# Recognition of CtrA by a designed minibinder

CtrA is a response regulator that governs the cell cycle in certain bacteria of the Pseudomonadota. The site studied here combined a hydrophobic patch, formed by a helix and a neighbouring loop, with flanking arginines and a second helix and loop from much later in the chain.

Target sequence: MKLLVVEDDERIWQFLFRGLSAEGYSLTWEANGRAGLETARREQFDAIILDLMLPGMDGREICRRLRAEGVSTKILMLTALETTADLVKGLRMGADDYLSKPFAFDELTARLEVLTRGLPATRQPPHILSAGLLQLDTAAVQSEFDGVPVALTSLEHGLLELLMEERGKVVTRARILKRVWGTDQDPLTNVIDVYVRRLRSKLKSAGAPDMITTVRGRGYRLD

Starting binder, 64 residues: SIKFIVGIGKNPDGLEYFAPGILEPLVFYFFMDENGRMIVQVYDAETEESEWIPIEEFDRRYRQ

Predicted starting complex, target first:
């Protein structure tokens, strides 16, 4: 997934880069509106995070120009909404969603996942992976333990799928990074450990025993 | 897990922080130093004490 972030504050950019890279996005940054518009015209992105208040060009004007040119890229606008009228005007300029500043980072990632979730889920027969009572439907991107749904993000699902495909074997950190994040570089010092903990917590909440073993210095294994 | 609020604020000393995180009783305030590196103020709301750590130490301690 490729994102364009048009945000003039380097501090906010650096924080978003760290957090969204850990979620598996590839990011391009533009610090002003005109550069953001030109980059959005030149390259294809899965979504654009677009600040309303930018030097050079208003974020709403960027959105309007892209839509007038037939660019249908998903746009999440970051705004300091003061009135309902400001919100309606932003949506009428062709934004797909908005997020009022200040915002929870988890809300940003949830909205991005919804905006970028557009692939046909099932053109193939279901492919079910099983590990005891844990079932993963790779075609429907759904998981459950003992019939209890386990709500996973796309990255959490990809991680669990890899571990289940290699059940009983150690999957190295390098392989997890490449397969799940599509990168050779960890965007945080411990991104895999963060996601393994999230996965453990979600499985535990569904009643599962501890099914994921840490193999120190190597990686992880699903038992 | 830490709940991050993406935004800009000022601490009581007038220093401008961004993207604060909450993991009760801890609050994390992020700053950019003069070299463009992130540093973190770890504030404990129970003891009212603070520790300043580089982002790498924050990652090691809290983003497990």
């Amino acid at each position: 997934m490729k994102l364009l972030v048009v945000e003039d504050d380097e501090r906010i950019w650096q924080f978003l880069f760290r957090g969204l890279s850990a979620e598996g996005y590839s990011l391009t940054w533009e610090a002003n509106g005109r550069a953001g518009l030109e980059t959005a015209r030149r390259e294809q992105f899965d979504a654009i995070i677009l600040d309303l208040m930018l030097p050079g060009m208003d974020g709403r004007e960027i959105c309007r120009r892209l839509r007038a040119e037939g660019v249908s890229t998903k746009i999440l606008m970051l705004t300091a909404l003061e009135t309902t009228a400001d919100l309606v005007k932003g949506l009428r300029m062709g934004a797909d969603d908005y997020l009022s500043k200040p915002f929870a980072f988890d809300e940003l990632t949830a909205r991005l996942e919804v905006l970028t979730r557009g692939l046909p889920a099932t053109r193939q027969p279901p492919h079910i992976l099983s590990a005891g009572l844990l079932q993963l439907d790779t075609a429907a991107v759904q998981s459950e333990f003992d019939g209890v749904p386990v709500a996973l993000t796309s990255l959490e699902h990809g991680l669990l799928e890899l571990l289940m495909e290699e059940r009983g074997k150690v999957v190295t950190r390098a392989r997890i990074l490449k397969r799940v994040w599509g990168t050779d570089q960890d965007p945080l010092t411990n991104v895999i450990d963060v996601y393994v903990r999230r996965l453990r917590s979600k499985l535990k909440s569904a009643g599962a025993p501890d099914m994921i073993t840490t193999v120190r210095g190597r990686g992880y294994r699903l038992d | 897990s830490i709940k991050f609020i993406v935004g800009i604020g000022k601490n009581p000393d007038g220093l401008e922080y961004f993207a604060p995180g909450i993991l009760e009783p801890l609050v994390f305030y992020f700053f950019m130093d003069e070299n463009g590196r992130m540093i973190v103020q770890v504030y404990d709301a129970e003891t009212e004490e603070s520790e300043w750590i580089p982002i790498e130490e924050f990652d090691r301690r809290y983003r497990q």

Nothing was measured experimentally: all structures and effects on binding were computational predictions.

In the starting model, the binder's first strand paired with the backbone of target Phe103 and Phe105, while its sheet covered target Phe15. Its helix lay against target Arg18, and its tail reached target Asn190 and Arg197. Each variant was made from, and compared with, the best design so far, called the reference.

## The first strand and the helix aspartate

With isoleucine 5 to phenylalanine and aspartate 59 to phenylalanine swapped in, the design was predicted to be a far weaker binder. Binder Ile5 had rested on target Ala104, and binder Asp59 had formed a salt bridge with target Arg18 and a backbone hydrogen bond to target Asn190. The variant could not be placed reliably on the target. Added bulk, lost charge or both may have been responsible.

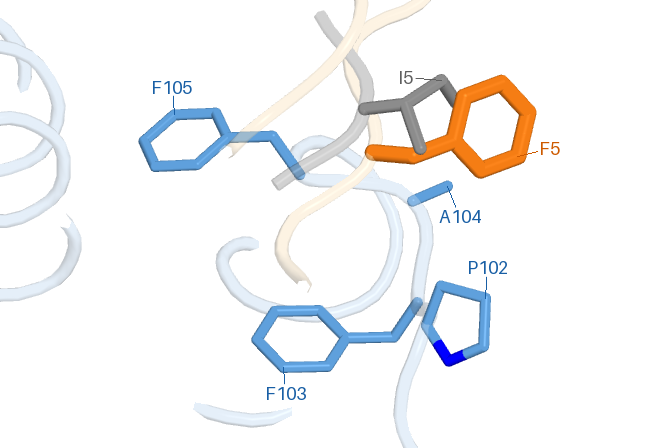
Isoleucine 5 to phenylalanine beside target Pro102, Phe103, Ala104 and Phe105, with the old side chain gray, the new one orange and the target's residues blue. Throughout, dashed lines are the polar contacts of just the one model drawn; the description keeps to bonds found in a majority of the models.

Valine 6 to leucine: predicted binding held about steady, and the reference was retained. Valine had touched target Ile12, Phe15, Phe103 and Phe105 and paired with the Phe103 backbone. Leucine reached target Leu16 and Lys101 but left Phe105, and binder Phe4 changed its backbone partner from target Phe105 to Phe103. The binder apparently accommodated the longer side chain by sliding, with no net benefit.

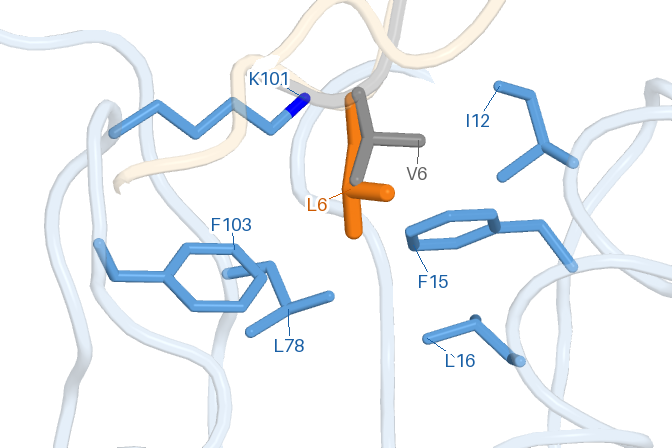
Valine 6 to leucine among target Ile12, Phe15, Leu16, Lys101 and Phe103, with the old binder laid onto the new pose.

The affinity of the aspartate 59 to asparagine variant was estimated to be far below that of the reference. No dependable bound arrangement emerged. Asparagine is nearly the same shape as aspartate but neutral, which suggested that the charge pairing with target Arg18 mattered.

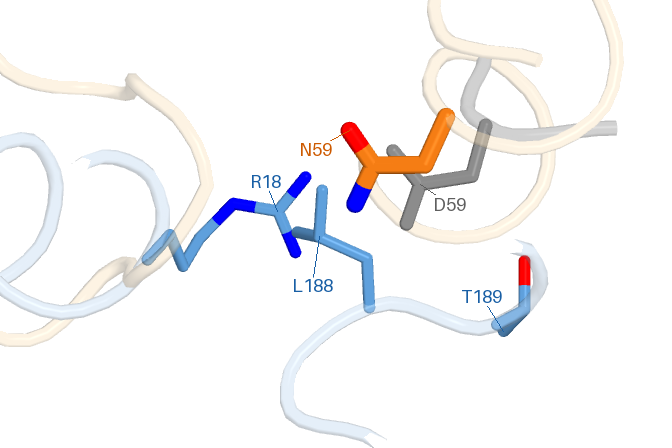
Aspartate 59 to asparagine near target Arg18, Leu188 and Thr189, with the variant laid onto the earlier pose.

Changing aspartate 59 to serine gave a weaker predicted binder. Serine only grazed target Arg18, and the binder shifted, making new contacts with target Pro187 and Leu188. These apparently did not make up for the salt bridge, and Asp59 stayed.

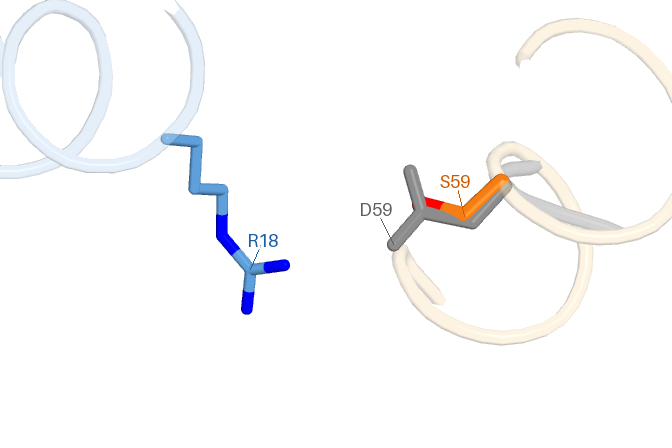
Aspartate 59 to serine beside target Arg18, with the old binder laid onto the new pose.

## The tail and the periphery

Arginine 63 to tyrosine: predicted binding improved over the reference. The binder's arginine had sat close to target Arg18 and Arg198, crowding positive charges together. Tyrosine kept the backbone hydrogen bond to target Asn190 and settled against target Val194. Relief of repulsion and the new packing probably both helped, and the mutation was carried forward.

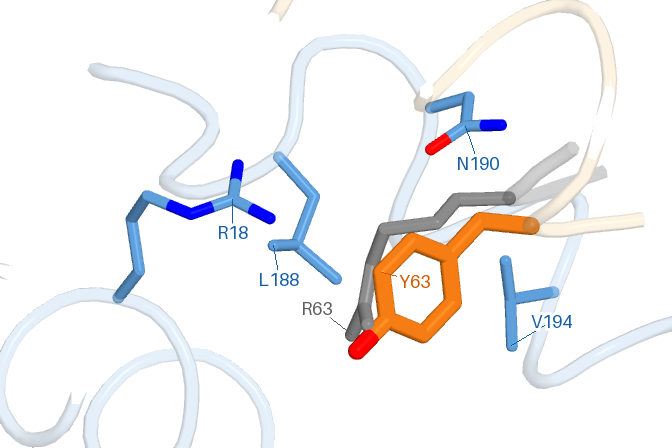
Arginine 63 to tyrosine among target Arg18, Leu188, Asn190 and Val194.

The proline 25 to glutamate variant had a lower estimated affinity than the new reference. Neither residue made lasting contact with the target, so the interface offered no explanation. Proline restricts the backbone and may have helped shape this binder loop.

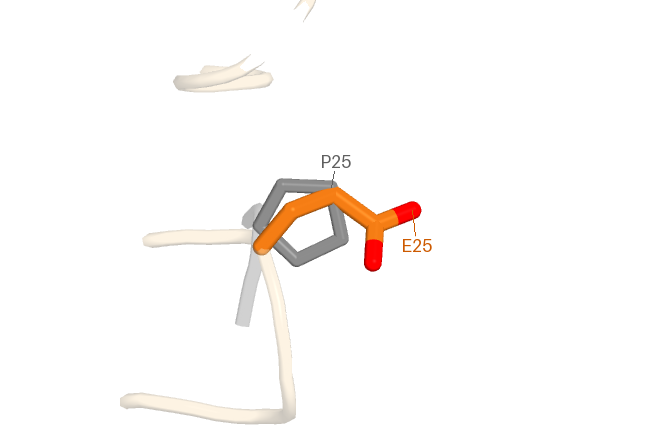
Proline 25 to glutamate, with no target residue close enough to be drawn.

With isoleucine 22 changed to arginine, the design ended up a much weaker binder in the prediction. Binder Ile22, in the third strand, had no persistent target contact, yet the variant lacked a credible docked position. A charge in place of a hydrophobic side chain may have disturbed the binder's own structure.

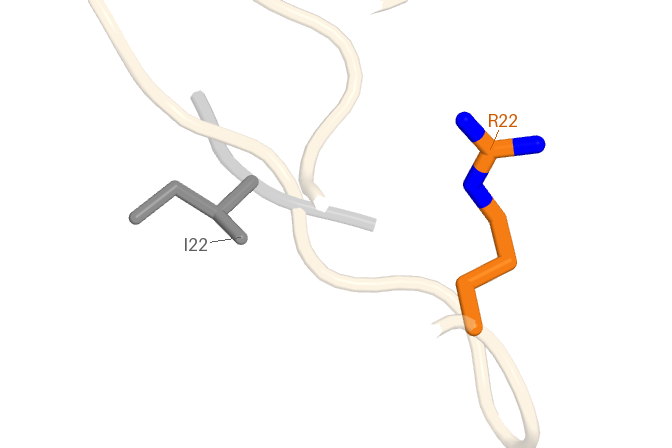
Isoleucine 22 to arginine, laid onto the earlier pose, with no target residue near enough to show.

Arginine 60 to glutamate: computed binding improved, and this variant became the reference. Both side chains merely brushed target Asn190, but binder Gln64 gained a backbone hydrogen bond to target Arg198. A more negative helix plausibly suited this arginine-rich surface, even without a new salt bridge.

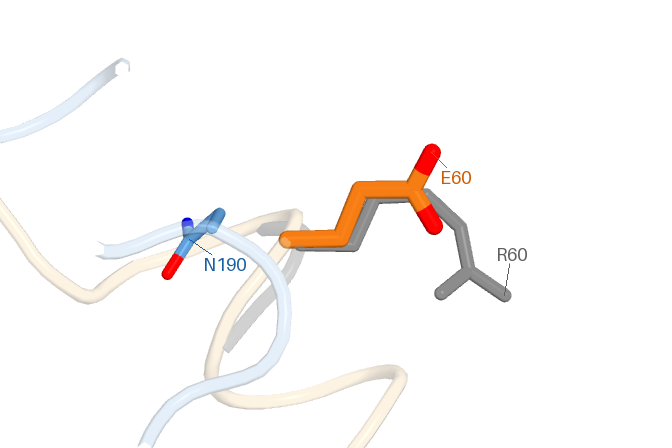
Arginine 60 to glutamate beside target Asn190.

For the variant combining isoleucine 55 to valine with tyrosine 63 to phenylalanine, affinity was estimated to be lower than that of the reference. Binder residue 55 still touched target Arg18, and phenylalanine lay against target Leu188 and Val194, as tyrosine by then did. Binder Gln64, however, no longer leaned on target Arg197. Each mutation trimmed only a small group, and the cost could not be assigned to either.

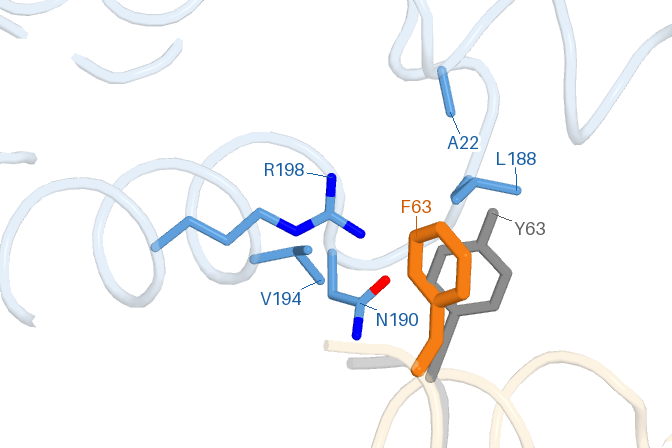
Tyrosine 63 to phenylalanine among target Ala22, Leu188, Asn190, Val194 and Arg198.

Swapping in serine 1 to arginine and proline 20 to arginine produced a stronger predicted binder. Neither position engaged the target steadily, before or after. Elsewhere, binder Phe30 came onto target Phe15 and binder Val6 left target Ile12, hinting at an indirect adjustment of the sheet. The cause remained unclear, and both mutations passed into the reference.

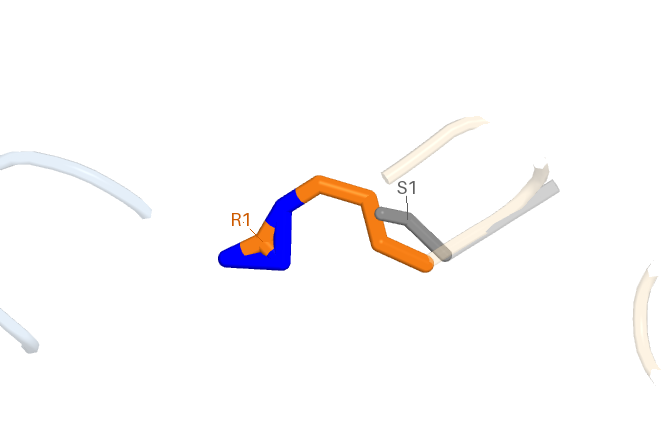
Serine 1 to arginine, with no target residue within drawing range.

## Around target Arg11 and Arg18

Glutamate 16 to aspartate with phenylalanine 30 to isoleucine: predicted binding deteriorated. Binder Glu16 had formed a salt bridge with target Arg11, which the shorter aspartate did not maintain. Isoleucine still touched target Phe15. The first strand gained some packing, while binder Gln64 lost a hydrogen bond to target Arg197. The broken salt bridge was a plausible cause, although loss of the aromatic ring could have contributed.

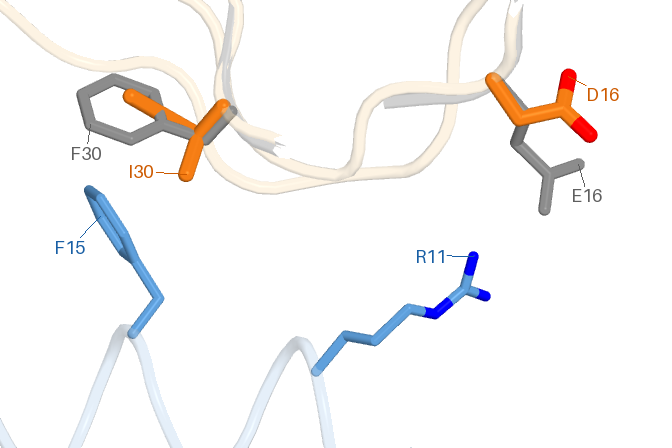
Phenylalanine 30 to isoleucine and glutamate 16 to aspartate beside target Arg11 and Phe15.

The isoleucine 55 to lysine variant's affinity was estimated to be far lower than that of the reference. Isoleucine had offered target Arg18 a neutral surface to lie on. Lysine kept the contact but brought a like charge next to the arginine, and binder Asp59 lost touch with target Leu188. Repulsion was the likely penalty.

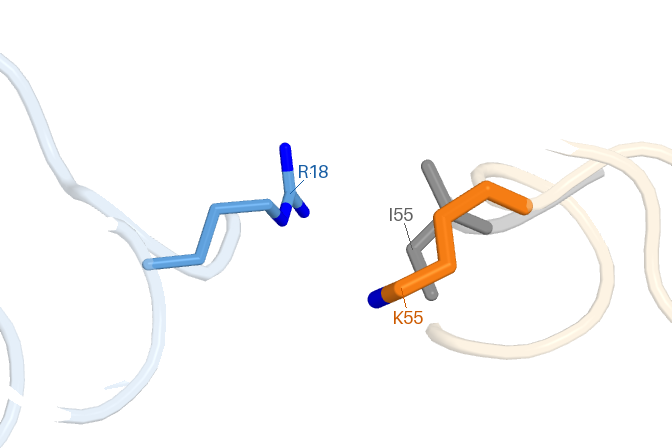
Isoleucine 55 to lysine beside target Arg18.

## The hydrophobic patch and its border

Once valine 6 was changed to tyrosine, the design was predicted to bind far more weakly. Tyrosine preserved valine's contacts with target Phe15, Leu16, Phe103 and Phe105, along with the backbone pairing, and added a hydrogen bond to the backbone of target Phe15. The contacts alone therefore did not explain the loss. A large ring with a polar tip may have been costly to bury in a space that suited valine and tolerated leucine.

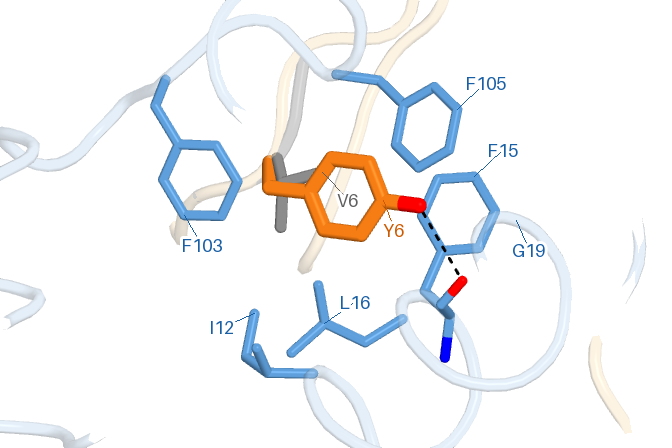
Valine 6 to tyrosine among target Ile12, Phe15, Leu16, Gly19, Phe103 and Phe105.

Valine 6 to aspartate: modelled binding deteriorated sharply. Aspartate gave up valine's aromatic neighbours and the backbone pairing with target Phe103. It touched target Ile12 and formed a salt bridge with target Lys101, but also approached target Glu7 and Asp51. The ion pair seemed poor compensation for lost hydrophobic burial and nearby negative charges.

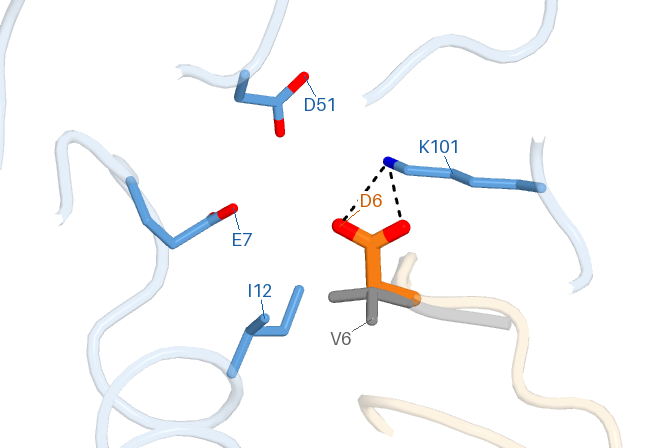
Valine 6 to aspartate among target Glu7, Ile12, Asp51 and Lys101, with the old binder laid onto the new pose.

The estimated affinity of the phenylalanine 18 to glutamine variant fell below that of the reference. The binder's ring had lain against both target Arg11 and Phe15. Glutamine stayed on Arg11 and hydrogen-bonded to its backbone but lost Phe15, while binder Val6 regained target Ile12. The aromatic contact appeared to be worth more than these gains.

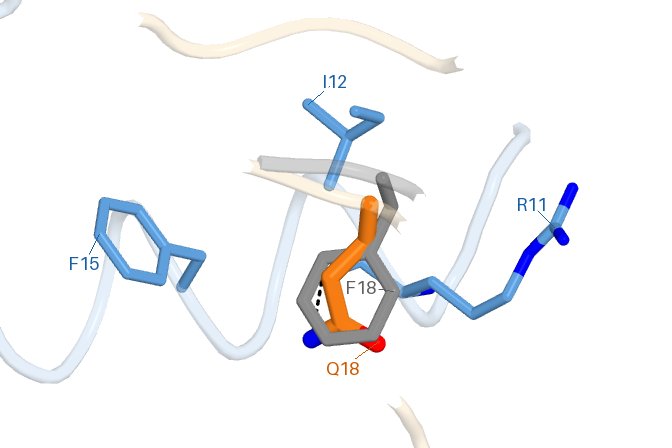
Phenylalanine 18 to glutamine beside target Arg11, Ile12 and Phe15.

Introducing valine 6 to asparagine and phenylalanine 18 to methionine left a far weaker predicted binder. Both original residues had pressed on target Phe15, and the variant had no well-defined placement. A polar residue at position 6 was a reasonable suspect, given the aspartate result, but neither mutation was examined alone.

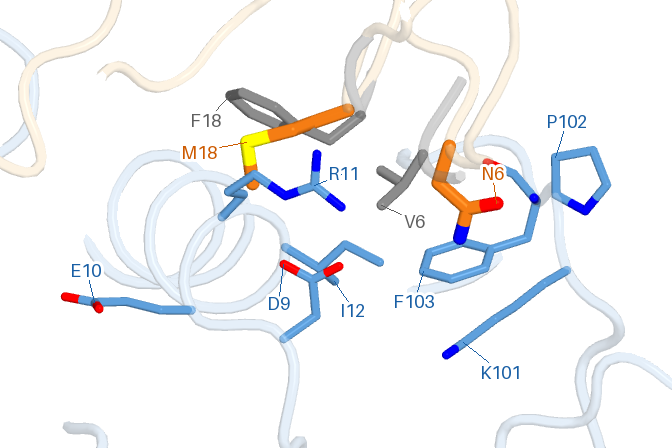
Valine 6 to asparagine and phenylalanine 18 to methionine near target Arg11, Ile12, Lys101 and Phe103, with the variant laid onto the earlier pose.

Phenylalanine 58 to threonine: predicted binding fell steeply versus the reference. Phenylalanine had only skimmed target Arg18, and threonine made no stable contact. Binder Asp59 and Tyr63 both lost their packing against target Leu188, and Asp59 also lost its backbone hydrogen bond to target Asn190. The ring may have served within the binder to hold the helix and tail in position.

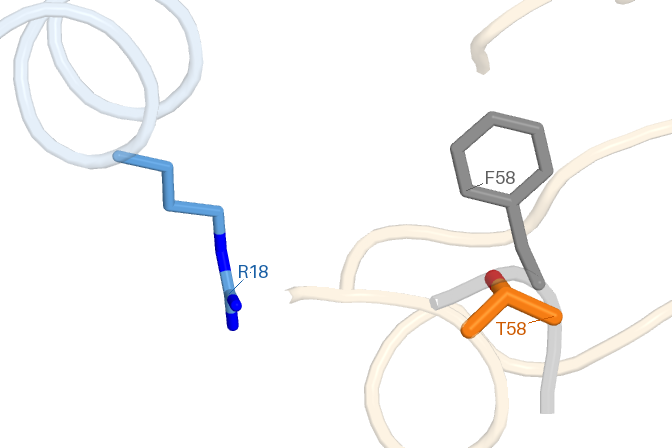
Phenylalanine 58 to threonine near target Arg18.

## The interface as a whole

The best design carried serine 1 to arginine, proline 20 to arginine, arginine 60 to glutamate and arginine 63 to tyrosine. It was predicted to bind far better than the starting design, and its interface was modelled with confidence.

Final binder: RIKFIVGIGKNPDGLEYFARGILEPLVFYFFMDENGRMIVQVYDAETEESEWIPIEEFDERYYQ

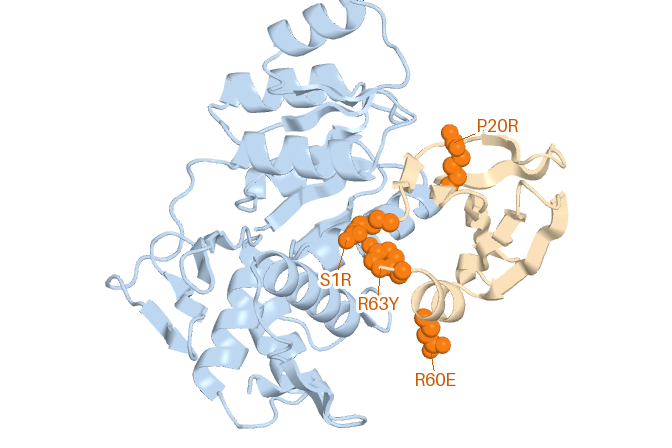
The final complex, with the target pale blue, the binder pale orange and the side chains that differ from the start as orange spheres.

At the hydrophobic patch, the predictions favored a strand paired through binder Phe4 and Val6 with the backbone of target Phe105 and Phe103. Position 6 called for a modest aliphatic side chain, with tyrosine and aspartate strongly disfavored. Target Phe15 was covered by nonpolar binder residues, including Phe4, Phe18, Phe30 and Met38, and a polar replacement at position 18 was costly.

Around the patch, the predictions favored acidic or neutral partners for the target's arginines. Target Arg18 was best served by a carboxylate at binder position 59 and a hydrophobic residue at 55. Glutamate at binder position 16 reached target Arg11, and the binder did better with glutamate at 60 and tyrosine at 63 than with arginine. Positive charge was best avoided at binder positions 55, 60 and 63, although it was accepted away from the interface at 1 and 20. The predictions also favored keeping binder Ile22, Pro25 and Phe58, which had little or no contact with the target but may have supported the shape that the binder presented to it.